# Shaping a minibinder against a DUF6265 protein

We start with a 65-residue minibinder modelled with four helices and a long central loop lying across its target's strands. That target is a DUF6265 domain-containing protein from Gammaproteobacteria. Nothing here is measured in a lab: every structure and outcome is a computed prediction.

Target: MIRKLAGLFLLTPFLSARADIADLRWMAGCWSQDGRESGSVEQWTAPAGGTILGMSRIVSGGKTVAFEFLRIVEEEDGWIRLVASPSGQETARFKLVSMSTNEVIFENPDHDFPQRIIYRLDSDSNLVGRIEREVNGTERTADFPMTRTKCGSEDESE

Starting design: MKKLTEAEKSSQKASLEIAELYLEGKTMQEISKKVPMTMASRSSKTIKRLNPELYKKFKKKLKEE

Here is the predicted structure of the unmutated complex.
């Protein structure tokens, strides 16, 4: 009966026990942006090494009109953050504040809009991104529905 | 050297257009269908830097209900 009290108690050496970036594997894949011109896509890697990398592109009039480099990272302070670097704009950072089987919510209350970014998998082939701001119980929202495609596919080309 | 590509210019223009359309009474959902809006590309910091006067109006309206 040894050093009980202390001992082996907290060998849980890590642990923001609540969230594990590996639980976001359902985001992985290539996604076509519904209602946008062919070539408008979002892509996410599977989790590895404490990171998930992503990108998006919007095509209009046969040209790229916006793109974004994205990453979801486990940071040293114990938070998981979505870090987004849109073309021609400043990098923005949002903390993961909620995760469930098919939904993840990231927030940055210091932004005017958006303050919340949500990804939800509605079915194996349907992912919805949503951005929000809530003021006095009223939400300003925009949804970005997407449909799974093959990576490297030309299914959406004309 | 800070040369912007055409896509970067388009993205910055879209940031300003979002604010303008919002001030005209469009919802964010309606705006997202009209301009090339990505999930996080609408940081208010970009609007504030490019057009501080527009930013002040945009921020004020975002707080109104």
């Amino acid at each position: 009966m040894i050093r009980k009290l202390a001992g082996l108690f907290l060998l849980t050496p890590f642990l923001s026990a609540r969230a594990d970036i590996a639980d976001l594997r359902w985001m992985a894949g290539c996604w076509s942006q519904d209602g946008r011109e062919s070539g408008s896509v979002e892509q996410w890697t599977a989790p590895a090494g404490g990171t998930i990398l992503g990108m998006s592109r919007i095509v209009s009039g046969g040209k790229t009109v916006a793109f974004e480099f994205l990453r979801i990272v486990e940071e040293e302070d114990g938070w998981i953050r979505l870090v987004a670097s849109p073309s021609g704009q400043e990098t923005a950072r949002f903390k993961l504040v909620s995760m469930s089987t098919n939904e993840v919510i990231f927030e940055n209350p210091d932004h005017d809009f958006p303050q919340r970014i949500i990804y939800r998998l509605d079915s194996d082939s349907n992912l919805v991104g949503r951005i929000e701001r809530e003021v006095n119980g009223t939400e300003r929202t925009a949804d970005f529905p997407m449909t799974r495609t093959k990576c490297g596919s030309e299914d959406e080309s004309e | 050297m800070k040369k912007l590509t055409e896509a970067e210019k388009s993205s910055q223009k879209a940031s300003l257009e979002i604010a303008e359309l919002y001030l005209e009474g469009k919802t964010m959902q309606e705006i997202s269908k009209k301009v090339p809006m990505t999930m996080a590309s609408r940081s208010s910091k970009t609007i504030k830097r490019l057009n501080p006067e527009l930013y002040k109006k945009f921020k004020k309206k975002l707080k109104e209900e």

The binder's helix 1 runs along the target's V65 and S87–Q89, and helix 2 meets target residues T141–F144. In the central loop, binder M39 nestles among the target's Y119, I131 and F144. Helices 3 and 4 reach the target's E90, D112 and R140.

Each candidate is built on the current lead and compared with it, beginning with this design. Substitutions are always in the binder.

## 1. S41V/E64K/E65Q

Our first candidate, S41V/E64K/E65Q, underperforms in silico. Binder E65 gives up its salt bridge with the target's R140, while positions 64 and 41 lose backbone hydrogen bonds to target R140 and Q89, respectively. Removing acidic groups near an arginine is a plausible cost, but we cannot separate the substitutions. The starting design stays.

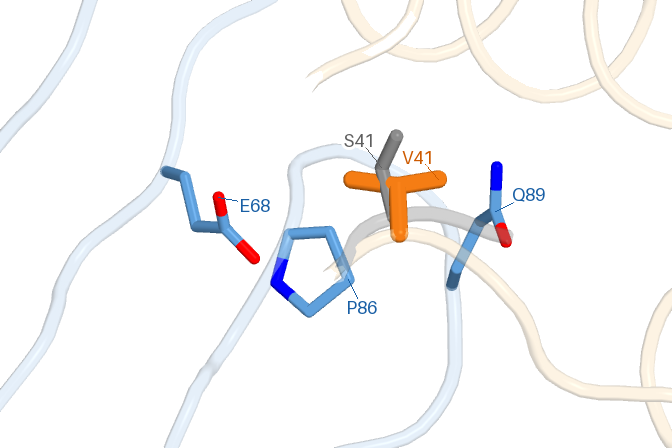
S41V near the target's E68, P86 and Q89, with the old side chain gray, the new one orange and target residues blue. Dashes in these pictures mark polar contacts in a single prediction; the description keeps to bonds found in a majority of the models.

## 2. Q29N

Q29N is predicted to be tolerated, with no real change, and is not adopted. The shorter amide in helix 2 keeps the hydrogen bonds to the backbone of target T141 and D143 and still rests against target A142. Either length seems to serve.

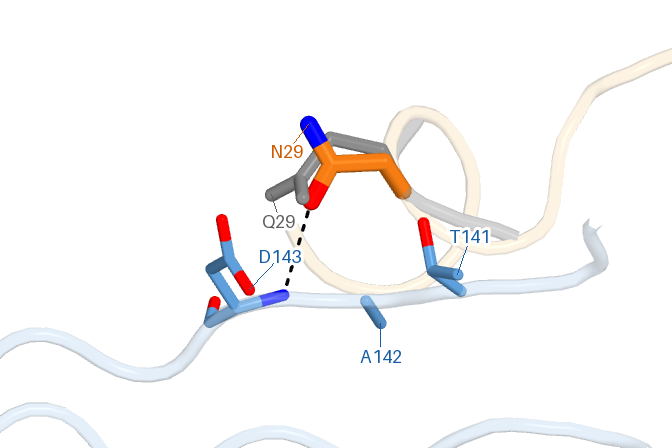
Q29N beside the target's T141, A142 and D143.

## 3. K45R/T46I/Y55R

K45R/T46I/Y55R gives a large predicted loss and is dropped. No reliable bound arrangement emerges, so we can only consider the old contacts. Binder K45 grazes target E90, T46 hydrogen-bonds to it, and Y55 hydrogen-bonds to target D112. Isoleucine lacks threonine's hydroxyl, which might contribute.

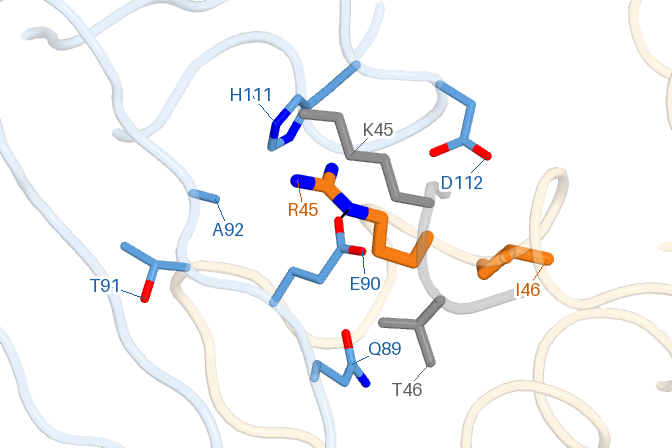
K45R and T46I with the target's Q89–A92, H111 and D112.

## 4. R42F

R42F is predicted to strengthen binding and becomes the current lead. In the central loop, arginine only brushes the target's Q89, F113 and P114, whereas phenylalanine settles against target F113. Putting an aromatic ring beside another, in place of a charge with no partner, is the likely benefit.

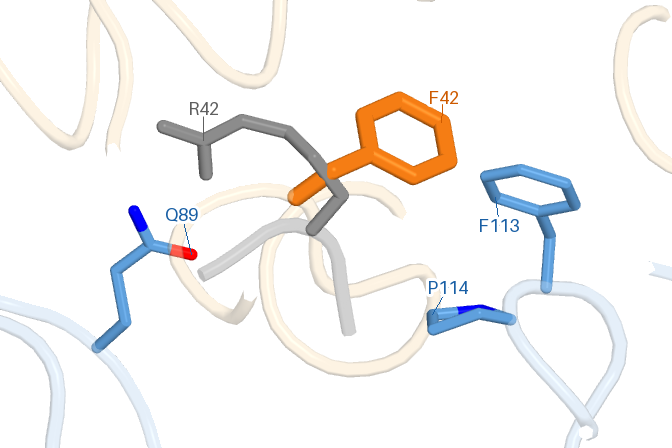
R42F among the target's Q89, F113 and P114.

## 5. A7N/E8R/A40G

With A7N/E8R/A40G, we see a predicted loss, and the current lead stands. In helix 1, N7 still touches target T64 and F67, while R8 keeps target G88 but loses S87. Loop position 40 trades contact with target P86 for a backbone hydrogen bond to target E68. These modest shifts identify no clear cause.

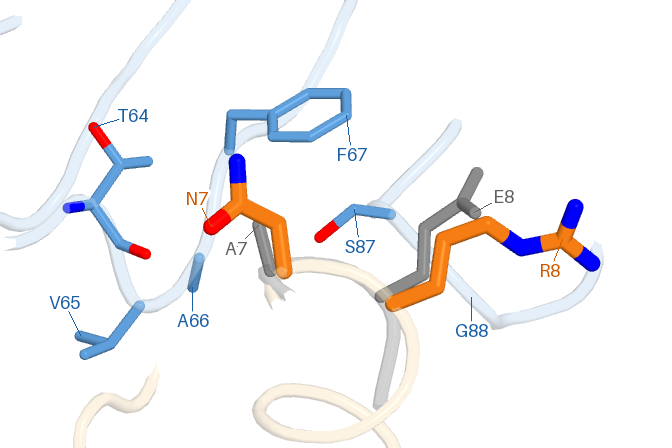
A7N and E8R with the target's T64–F67, S87 and G88.

## 6. S10M/S15R/F58M

S10M/S15R/F58M is predicted to be severely damaging and is set aside. The larger helix 1 residues keep their partners, binder M10 touching target V65 and R15 hydrogen-bonding to target Q89. In helix 4, however, M58 lacks the contact phenylalanine makes with target F113. Losing that aromatic pairing may matter, as may crowding along helix 1.

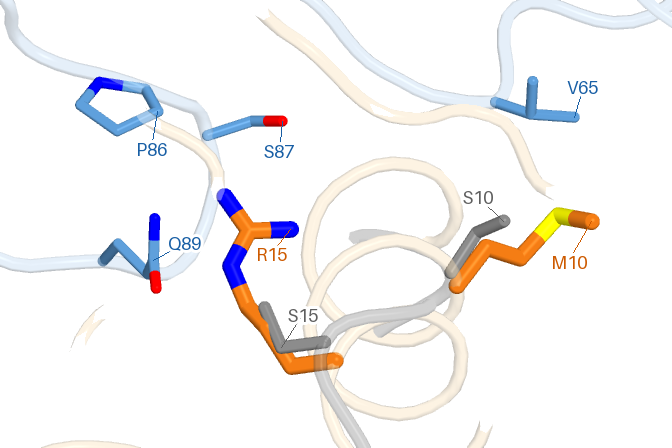
S15R and S10M near the target's V65, P86, S87 and Q89.

## 7. F42Y/K45L/L62R

F42Y/K45L/L62R underperforms badly in silico, leaving the current lead in place. Binder positions 42 and 62 both lose target F113, with the tyrosine contacting target Q89 instead. R62 gains a salt bridge to target D112 but brings positive charge close to target R133. L45, like the lysine, only skims target E90. Lost nonpolar contact and repulsion could both contribute.

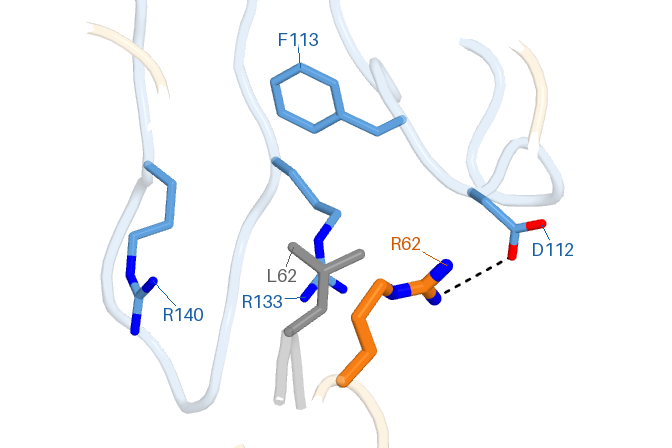
L62R among the target's D112, F113, R133 and R140.

## 8. M28I

For M28I, the prediction is essentially unchanged, so methionine stays. Isoleucine preserves helix 2's contact with target F113 and adds one with target T141. This spot apparently accepts either medium-sized nonpolar side chain.

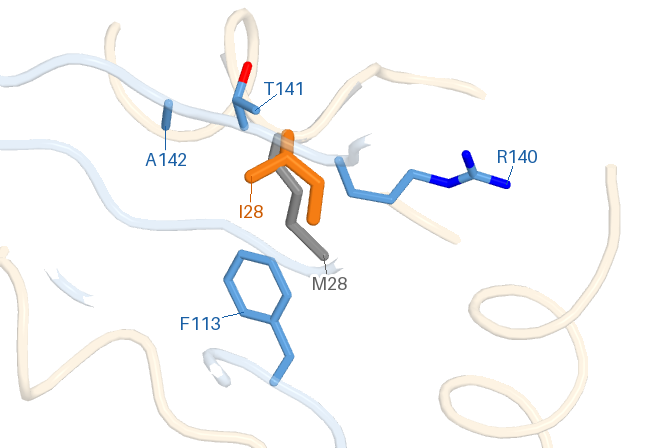
M28I with the target's F113 and R140–A142.

## 9. S32A

S32A is predicted to be tolerated but offers no advantage, and serine remains. Alanine keeps both the contact with target F144 and the hydrogen bond to target R36. That bond uses the binder's backbone, which probably explains why the hydroxyl is dispensable.

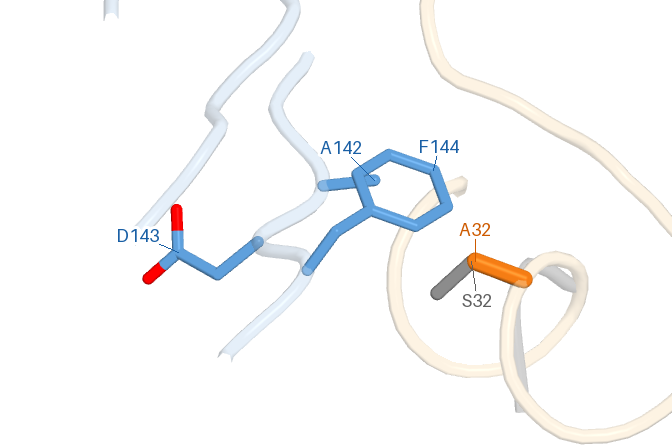
S32A beside the target's A142, D143 and F144.

## 10. E17K/A40R/K60E

E17K/A40R/K60E outperforms the current lead in silico and replaces it. Where alanine touches target P86, binder R40 forms salt bridges with the target's E42 and E68, hydrogen-bonds to its Y119, and lies along its L70, A84 and I117. Arginine's long stem and charged tip seem suited to such a mixed pocket. Positions 17 and 60 make no lasting target contact, but may act indirectly, so arginine cannot take sole credit.

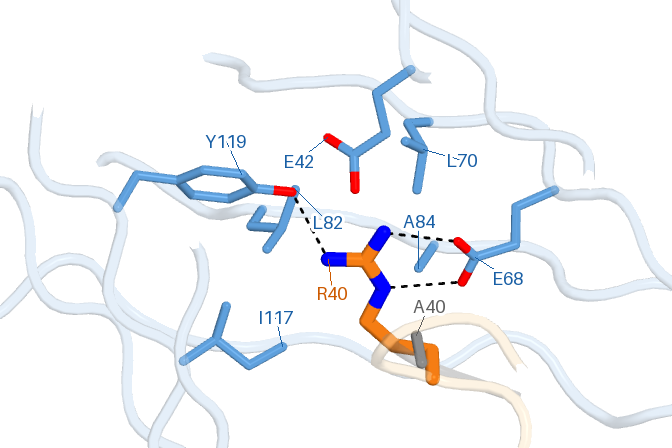
A40R among the target's E42, E68, L70, L82, A84, I117 and Y119.

## 11. S10F/M28Y/E65S

S10F/M28Y/E65S is predicted to weaken binding sharply and goes no further. Binder F10 still meets target V65, and Y28 keeps target F113 and R140 while adding T141. At the binder's tip, S65 loses the salt bridge with target R140. As in candidate 1, losing that pair accompanies a setback, although the bulky new rings could also be responsible.

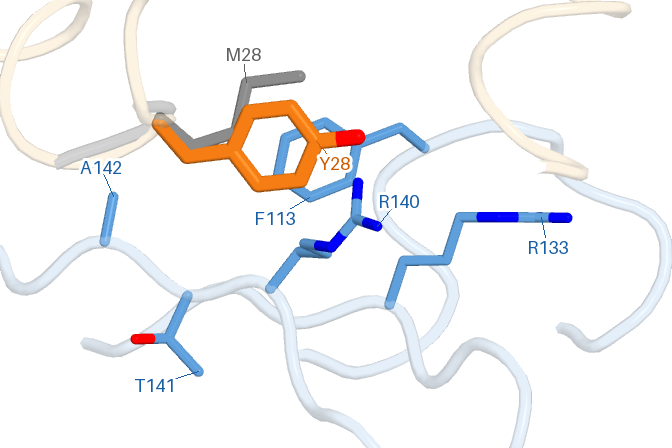
M28Y with the target's F113, R133 and R140–A142.

## 12. S11L/T38R/S43N

The result for S11L/T38R/S43N is a predicted loss, so we keep the current lead. Binder L11 exchanges hydrogen bonds to target S87 for packing against target A66, P86 and S87. R38 leaves target I58 and E68, hydrogen bond included, for a salt bridge with target E42 and contact with target F144 and M146. N43 loosens its hold on target Q89. Small hydroxyl-bearing residues may simply fit these sites better.

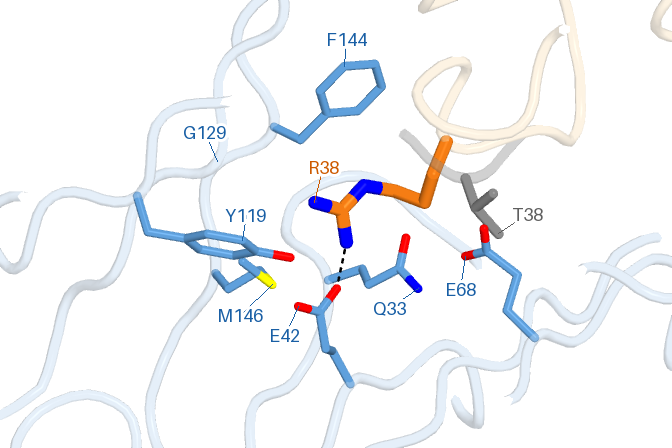
T38R with the target's Q33, E42, E68, Y119, G129, F144 and M146.

## 13. M37F

M37F underperforms in silico and is not kept. This loop residue retains its backbone hydrogen bond to target R36 and its contact with target F144, and even adds target I131. The contacts do not explain the loss; perhaps a rigid ring fits less comfortably than flexible methionine.

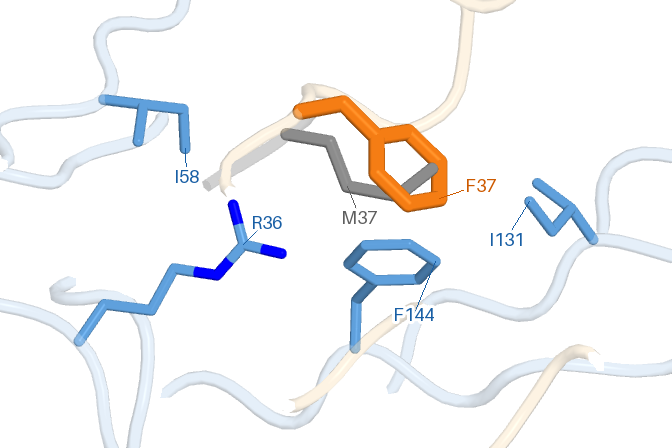
M37F among the target's R36, I58, I131 and F144.

## 14. R40L

R40L comes out about level in silico, and arginine stays. Leucine loses the salt bridges with target E42 and E68, but fits against the target's A84, F94, P114 and I117 and makes a backbone hydrogen bond to its E68. The salt bridges therefore look replaceable.

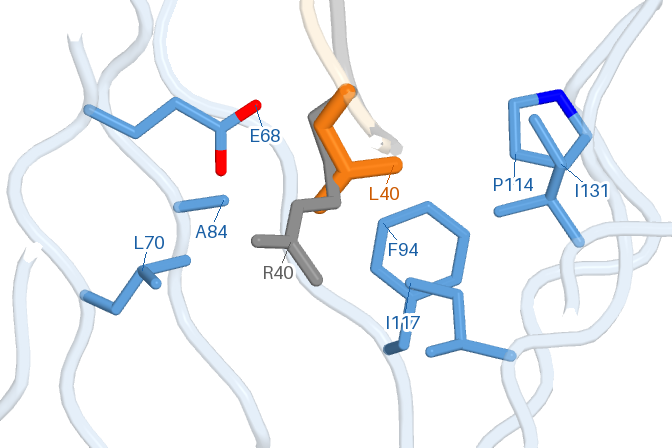
R40L with the target's E68, L70, A84, F94, P114, I117 and I131.

## 15. K26L/R40A/S41G

K26L/R40A/S41G is predicted to be advantageous and becomes the current lead. Binder position 40 returns to alanine and gives up the pocket contacts, but its backbone now hydrogen-bonds to target E68. So does the backbone of G41, which also keeps its bond to target Q89. Glycine's flexibility may help the loop settle here. Position 26 has no steady target partner before or after, and no substitution's share is isolated.

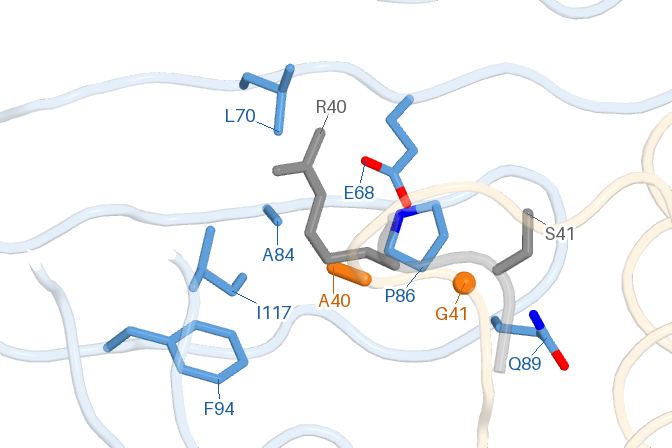
R40A and S41G with the target's E68, L70, A84, P86, Q89, F94 and I117.

## 16. S32G/K45L/L62F

S32G/K45L/L62F is predicted to be damaging and is discarded. Binder G32 keeps its backbone bond to target R36 but loses target F144, which both serine and alanine touch. Glycine may also loosen helix 2. F62 swaps target D112 for F113 while retaining R133 and R140, and L45 still rests on target E90.

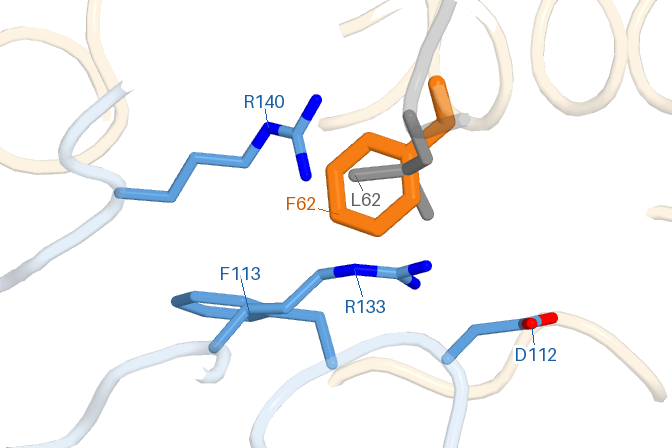
L62F among the target's D112, F113, R133 and R140.

## 17. K45L

K45L alone is predicted to be neutral, and lysine stays. Both side chains lie against target E90, so the positive charge seems unnecessary. This suggests that the previous candidate's loss comes from S32G, L62F or both.

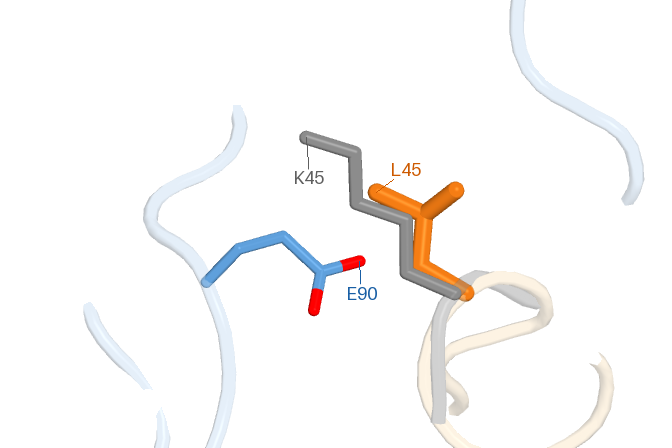
K45L beside the target's E90.

## What this target wants

The best design is candidate 15, carrying E17K/K26L/S41G/R42F/K60E. It far outperforms the starting design in silico, and its interface is predicted with confidence.

Final design: MKKLTEAEKSSQKASLKIAELYLEGLTMQEISKKVPMTMAGFSSKTIKRLNPELYKKFKEKLKEE

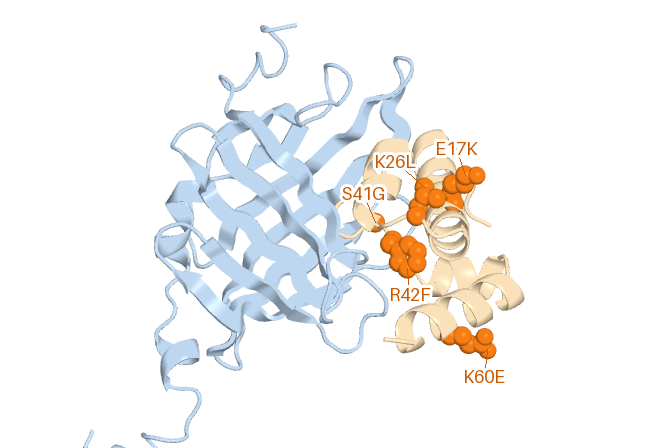
The whole final complex, with the target pale blue, the binder pale orange and side chains that differ from the start as orange spheres.

The predictions favor nonpolar contact with the target's F113 and F144. The clearest lesson is phenylalanine at binder position 42 against target F113, where methionine or isoleucine at binder position 28 also fits. Near target F144, they favor methionine over phenylalanine at binder position 37 and accept serine or alanine at 32. Binder M39 is well embedded there, though never varied.

Around the target's E68 and Q89, the favored loop uses binder T38 and the backbones of A40 and G41 for hydrogen bonds. Arginine and leucine fare alike at position 40. Binder Q29 or N29 suits the target's T141–D143 strand edge.

With less certainty, because the evidence comes from combined substitutions, the predictions favor small serines at binder positions 10 and 11, leucine at 62, and glutamate at 65 facing target R140. They caution against extra bulk along helix 1, positive charge beside target R133, and giving up contact with target F113. A new salt bridge or an extra contact does not by itself guarantee a predicted gain.